User: The target is a winged helix-turn-helix domain-containing protein from Halobacteria, possibly just one domain of it, and the binder is a nanobody.

Target sequence: MASKQENEAGTNEEINWNVISYVISSHYRLAVLERLSEGPATPTRIASDTEQHVAHISRALQRLRERDQVDLLVPEDRTKGRVYGLTDEGERSWKIIDEEELL

Starting nanobody, numbered sequentially: QVQLVESGGGSAQPGGSLRLSCAVSGSFSFILVLGWFRQAPGKQRELVARINNLTGRINYADSVKGRFTISRDNGWNTVYLQSNSLKPEDSAVYYCNVLGVPSGTNYLRRYWGQGTQVTVSS

Here is the predicted structure of the unmutated complex.
Amino acid sequence: MASKQENEAGTNEEINWNVISYVISSHYRLAVLERLSEGPATPTRIASDTEQHVAHISRALQRLRERDQVDLLVPEDRTKGRVYGLTDEGERSWKIIDEEELL
Amino acid sequence: QVQLVESGGGSAQPGGSLRLSCAVSGSFSFILVLGWFRQAPGKQRELVARINNLTGRINYADSVKGRFTISRDNGWNTVYLQSNSLKPEDSAVYYCNVLGVPSGTNYLRRYWGQGTQVTVSS
Repeated sequence: MASKQENEAGTNEEINWNVISYVISSHYRLAVLERLSEGPATPTRIASDTEQHVAHISRALQRLRERDQVDLLVPEDRTKGRVYGLTDEGERSWKIIDEEELL
Repeated sequence: QVQLVESGGGSAQPGGSLRLSCAVSGSFSFILVLGWFRQAPGKQRELVARINNLTGRINYADSVKGRFTISRDNGWNTVYLQSNSLKPEDSAVYYCNVLGVPSGTNYLRRYWGQGTQVTVSS
């Protein structure tokens, strides 16, 4: 009998490399995660604090949201004060990046 | 299956040198970080030296800067720690560490060796 039971429950040892590699390949995505690790912010505030153009920051936020790293903390139809924050997965990603000094 | 095996530990006099080696076996699609940690009795495990394989950046603990040098072979099968000007405070179990993606997975995972003892006489 060669059957195996596989433990697919998320453990602290199983961090998604596809997401980490995606984040660290862009200084804009890194800047967003780093800034949001300090607390929620709007795209304009993130751009100002990171000295990046807001268009790049907005694009990075969209891509990170698609990958469950950040989330919009206000209703989707809000046009002003669109505050973003890290999700639980974004916090986990940032912890690895920060602890291992991956930029 | 991944296995890390340290060697090269032992006893040294103050001011002496030891060269630690870590044989890295198993199949990785990518190795992100290779490093050395150490743990003295009653203390927390601490980073000694680390190589970031993406950037080439090397980091050393302040306590070993200028005395220890981390390196690795071209194939990333062996990582080394050249430990010079040893002090009694360097006495510890030294652990090799790899943060990498095992082949056939998409998970980043940390692996540890069983450790090698370094003892510097007082």

Where is the site?

Reply: It joins the target's N-terminal region, around Trp17, to its acidic C-terminal end, around Glu100. Every structure and outcome here is computed, and none is measured. Each variant is compared with the working design, the best so far.

User: Are L32F and R109K predicted to make the binder less effective?

Reply: Yes, far less, so both are dropped. Leu32 in CDR1 rests against the target's Trp17 and Leu102, while Arg109 in CDR3 only grazes Glu13. The variant has no reliable pose. Phenylalanine may crowd the site, but neither change is tested alone.

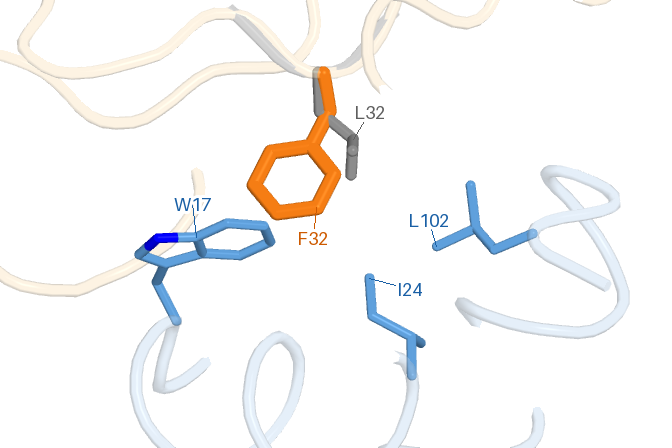
L32F is laid onto the earlier pose near Trp17, Ile24 and Leu102, with the old side chain gray, the new one orange and target residues blue. Dashes in these pictures mark polar contacts in a single prediction; the description keeps to bonds found in a majority of the models.

User: If we make F30I and L32P, do we lose predicted affinity?

Reply: No, we gain it, and this becomes the working design. Both smaller CDR1 side chains still touch the target's Trp17, though position 32 leaves Leu102. The binder's Leu108 gains contact with Ile15, while its Leu54 loses Ile24 and its Asn59 loses a hydrogen bond to Glu101. Compact nonpolar groups may fit better around the tryptophan ring.

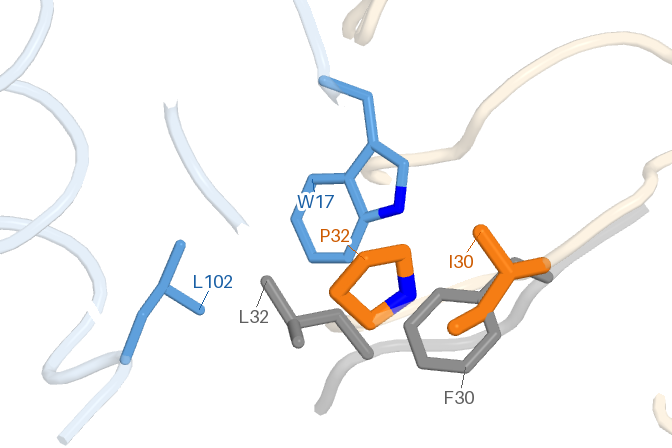
F30I and L32P are shown with the target's Trp17 and Leu102.

User: With T55D, L99Y and L108Y, is the binder expected to hold on as well?

Reply: No, far less well, and all are discarded. Thr55 in CDR2 only brushes the target's Leu103. In CDR3, Leu99 lies against Glu100, and Leu108 against Ile15 and Trp17. No dependable pose emerges; the tyrosines may be too bulky, or aspartate unwelcome near an acidic surface.

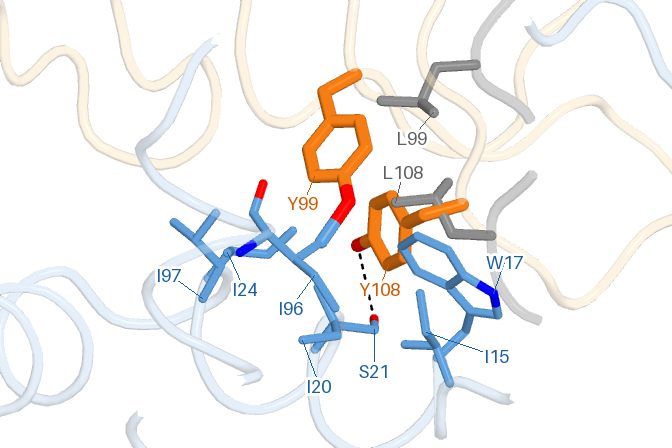
L99Y and L108Y are shown with the target's Ile15, Trp17, Ile20 and Ile96.

User: Does N106G weaken modelled binding?

Reply: No, it is about equal, so the working design stays. This CDR3 position hydrogen-bonds to the target's Trp17 backbone through its own backbone, which glycine can do too.

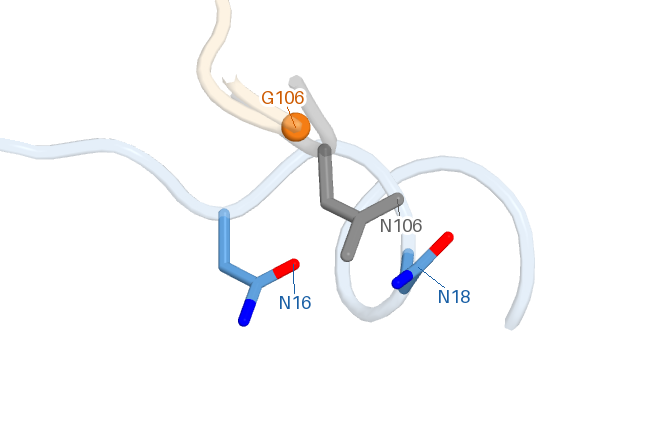
N106G is shown beside the target's Asn16 and Asn18.

User: Do N106S and R110D cost predicted affinity?

Reply: Yes, a great deal, and neither is kept. The binder's Arg110, in CDR3, forms a salt bridge with the target's Glu100 and a backbone hydrogen bond to Asn12. The variant cannot be placed with confidence. Since position 106 tolerates glycine, the likelier cause is aspartate repelling Glu100.

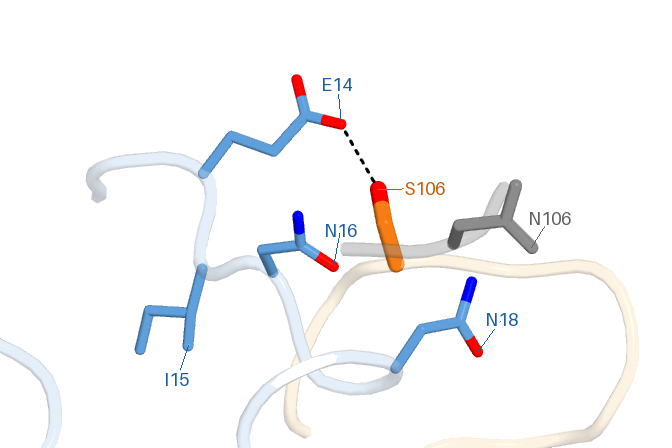
N106S is shown with the target's Glu14, Ile15, Asn16 and Asn18.

User: Is the Y107I variant predicted to hold on as well?

Reply: Yes, and even better, so it becomes the working design. Tyrosine and isoleucine at this CDR3 position both lean on the target's Glu14, so the contacts don't explain the gain. Isoleucine's branched side chain might favor an extended backbone between neighbors that pair with the target.

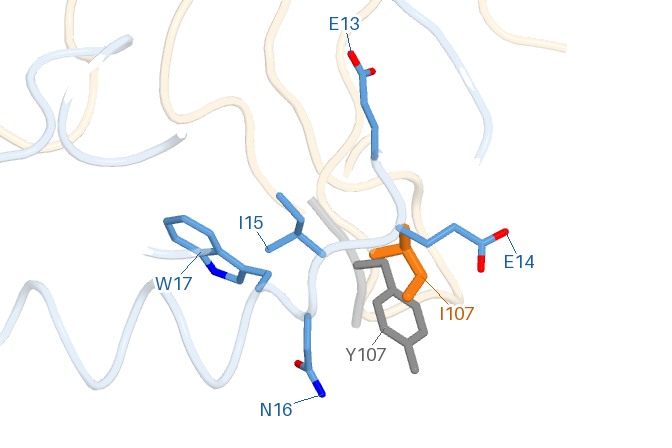
Y107I is shown along the target's Glu13 to Trp17.

User: Does R57I make the binder less effective in the predictions?

Reply: No, about equally effective, and it is not adopted. Arg57 in CDR2 hardly reaches the target's Glu101, and isoleucine makes no lasting contact, so little seems to be at stake.

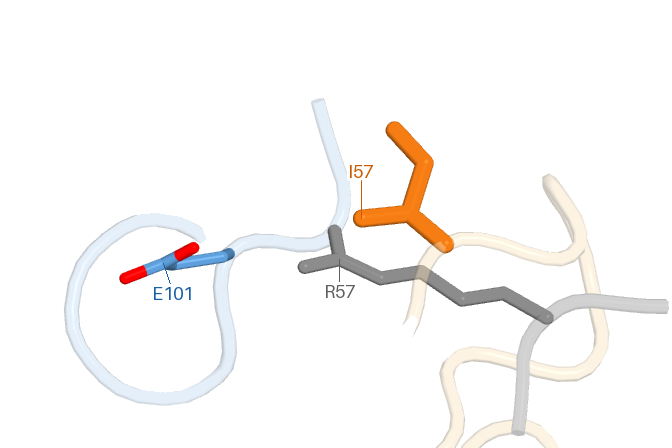
R57I is shown near the target's Glu101.

User: If we make R50N, does computed affinity fall?

Reply: Yes, it falls, so Arg50 stays. This CDR2 arginine hydrogen-bonds to the target's Glu99 backbone, lies against Glu100 and forms a salt bridge with Glu101. Asparagine keeps none of this, and the pose shifts. It probably lacks the reach and charge this acidic patch calls for.

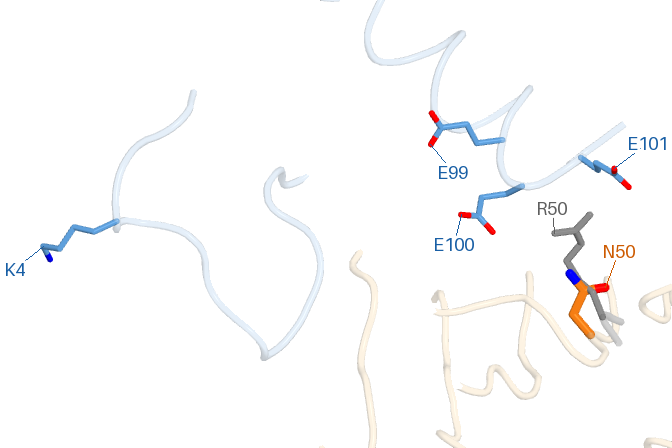
R50N is shown with the target's Lys4, Glu99, Glu100 and Glu101.

User: Is R109N expected to preserve the hold?

Reply: Yes, about as well, leaving the working design unchanged. The binder's Arg109 now has a salt bridge with the target's Glu14, whereas asparagine merely skims Gln5 in a shifted pose. That salt bridge appears dispensable.

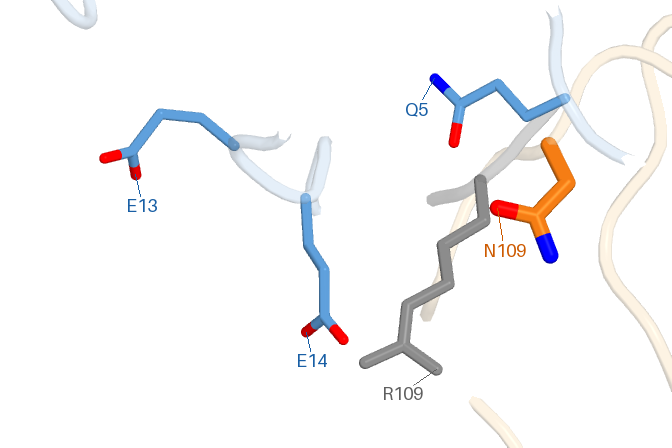
R109N is shown with the target's Gln5, Glu13 and Glu14.

User: Do I30G and L108I reduce predicted binding?

Reply: Yes, sharply, with no trustworthy pose, and both are rejected. The binder's Ile30 and Leu108 both touch the target's Trp17, and Leu108 also pairs with the Ile15 backbone. Glycine removes a nonpolar side chain and isoleucine branches closer to the backbone; either could spoil the fit.

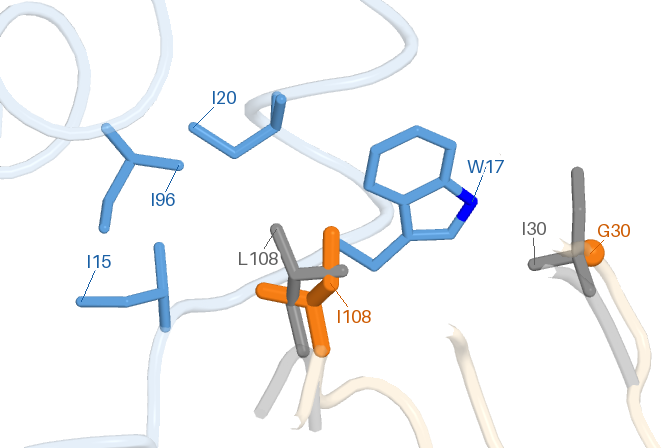
I30G and L108I are shown with the target's Ile15, Trp17, Ile20 and Ile96.

User: Do we lose modelled affinity with N106E and R110N?

Reply: Yes, it falls, and we keep neither. The binder's Glu106 retains the backbone bond and adds hydrogen bonds to the target's Asn16 and Asn18. Asn110 reduces the Glu100 salt bridge to a hydrogen bond. The binder's Arg50 also stops resting on Glu100 and moves its backbone bond from Glu99 to Glu100. Disturbing the acidic patch may outweigh the added bonds.

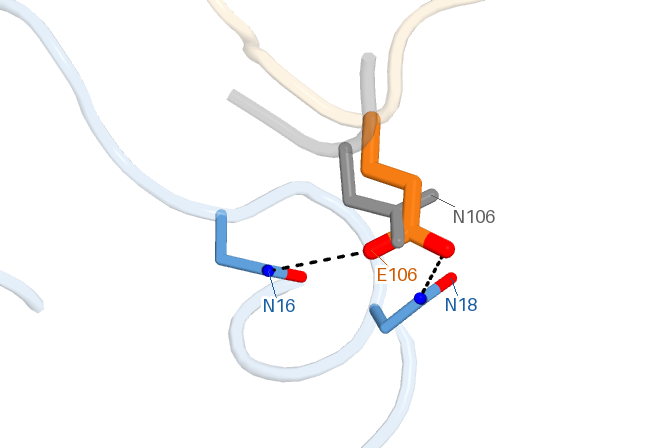
N106E is shown with the target's Asn16 and Asn18.

User: Does the R110Y variant hold on as well in the model?

Reply: Yes, about as well, so it does not replace the working design. Tyrosine gives up the salt bridge but both hydrogen-bonds to the target's Glu100 and lies against it. That extra contact may compensate, so positive charge seems optional here.

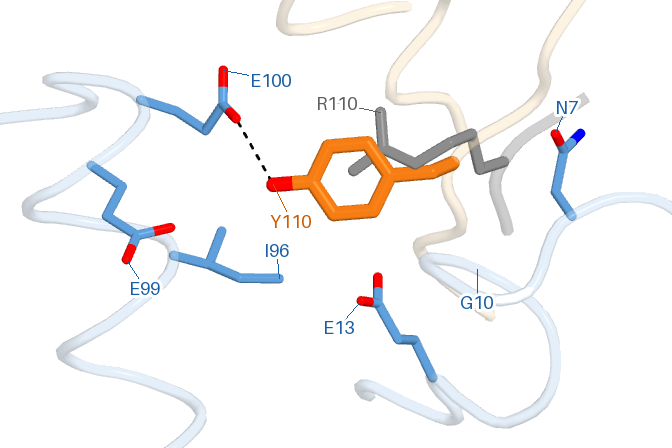
R110Y is shown with the target's Glu13, Ile96, Glu99 and Glu100.

User: Are L99V and R110K predicted to make it less effective?

Reply: Yes, less effective, and the pair is set aside. The binder's Val99 still touches the target's Glu100, and Lys110 keeps the salt bridge while also resting on that glutamate. The contacts don't explain the loss, though the shorter valine may fill the space less well.

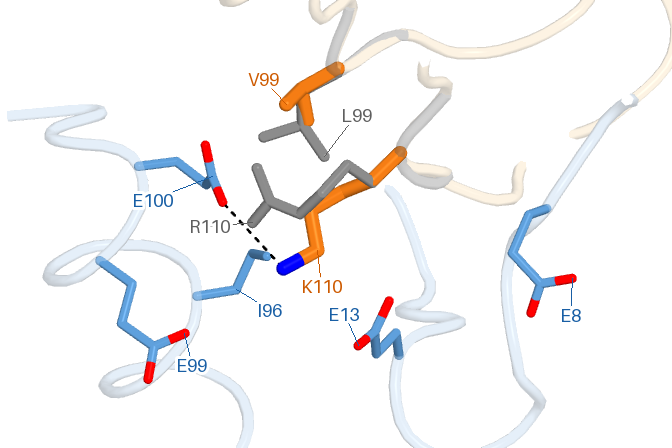
L99V and R110K are shown near the target's Ile96, Glu99 and Glu100, with the old binder laid onto the new pose.

User: If we make I30L, L54Q and L99Y, do we lose expected affinity?

Reply: Yes, heavily, so none goes forward. The binder's Ile30 and Leu54 now both meet the target's Trp17, and Leu99 meets Glu100. No convincing pose remains. L99Y has now appeared in two such variants, which suggests crowding, but polar glutamine beside the tryptophan or the reshaped position 30 could contribute.

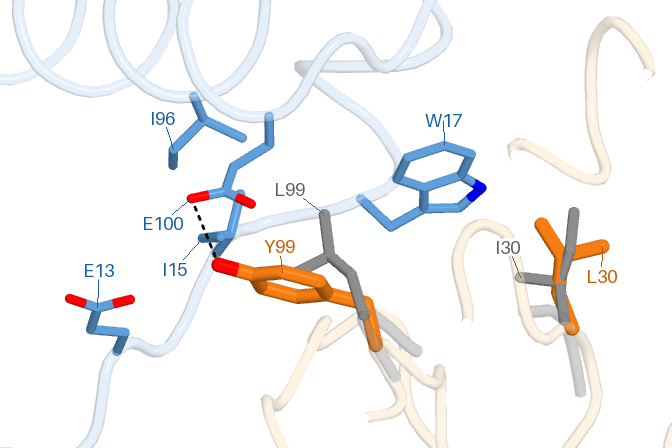
I30L and L99Y are shown with the target's Ile15, Trp17, Ile96 and Glu100.

User: With N53S, N106S and R110K, is the predicted hold as good?

Reply: Yes, and even better, making this the working design. Position 53 in CDR2 has no persistent target contact either way. The binder's Ser106 loses contact with the target's Asn18 but keeps the Trp17 backbone bond. Lys110 retains the Glu100 salt bridge and also touches Glu6, and Leu108 gains Ile20. No single change can take the credit, but the result points toward R110D and L99V as the causes of the earlier losses with N106S and R110K.

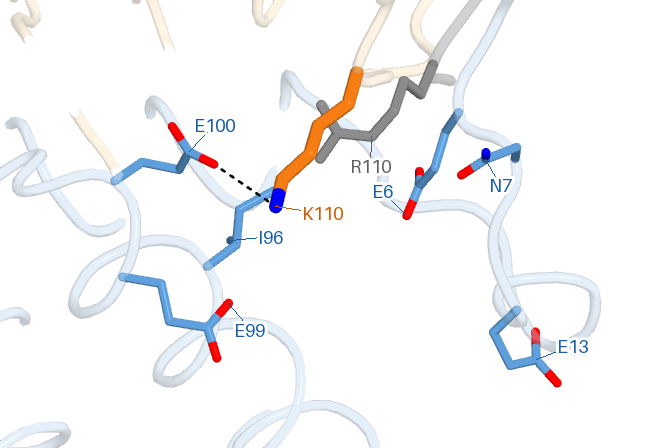
R110K is shown with the target's Glu6, Ile96, Glu99 and Glu100.

User: Do R50G and S106R weaken computed binding?

Reply: Yes, greatly, and both are left out. The variant has no credible pose. Glycine removes the binder's Arg50 side chain from the target's Glu99 to Glu101, probably costly given R50N. A bulky arginine at 106 might also disturb the backbone pairing with Trp17.

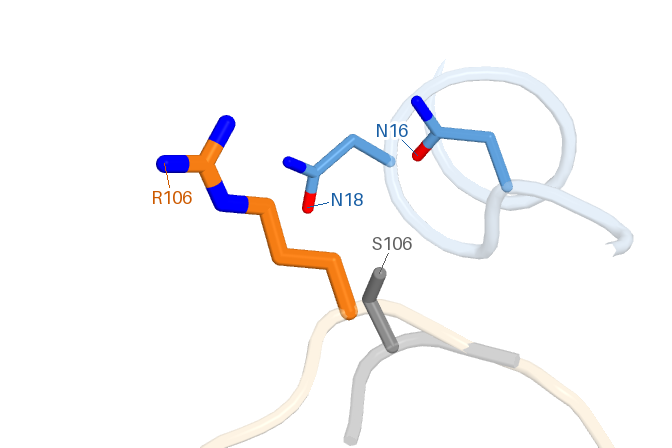
S106R is shown beside the target's Asn16 and Asn18.

User: Which design is best overall?

Reply: The one carrying F30I, L32P, N53S, N106S, Y107I and R110K. It is predicted to bind far better than the start, with moderate confidence in its interface.

Final sequence: QVQLVESGGGSAQPGGSLRLSCAVSGSFSIIPVLGWFRQAPGKQRELVARINSLTGRINYADSVKGRFTISRDNGWNTVYLQSNSLKPEDSAVYYCNVLGVPSGTSILRKYWGQGTQVTVSS

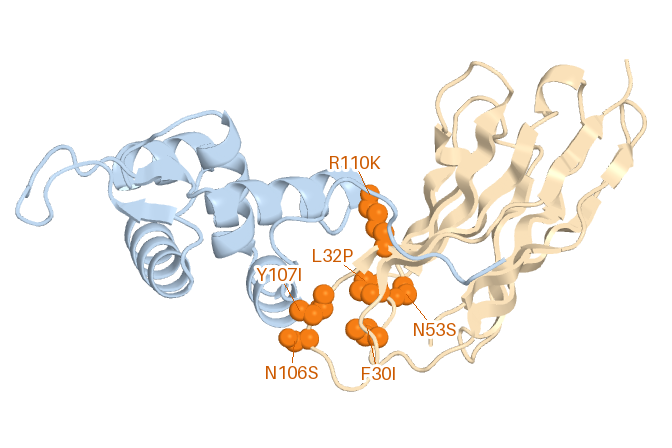
The final complex shows the target in pale blue and the binder in pale orange, with side chains that differ from the start as orange spheres.

User: What does this target want from a binder?

Reply: The predictions favor nonpolar side chains around the target's Trp17, supplied by the binder's Ile30, Pro32, Leu54, Val101 and Leu108. They also favor backbone pairing from binder positions 106 and 108 to Trp17 and Ile15, with isoleucine between them. Position 106 can be small, while Leu108 also reaches the target's Ile20 and Ile96.

At the target's acidic end, they favor arginine at binder position 50, leucine at 99, and a long partner for Glu100 at 110: lysine, arginine or tyrosine. Binder positions 57 and 109 look more forgiving.

Above all, avoid shortening Arg50. Judging from combined changes, also avoid aspartate or asparagine at 110, glycine at 30, phenylalanine at 32, and replacing the leucines at 54, 99 and 108.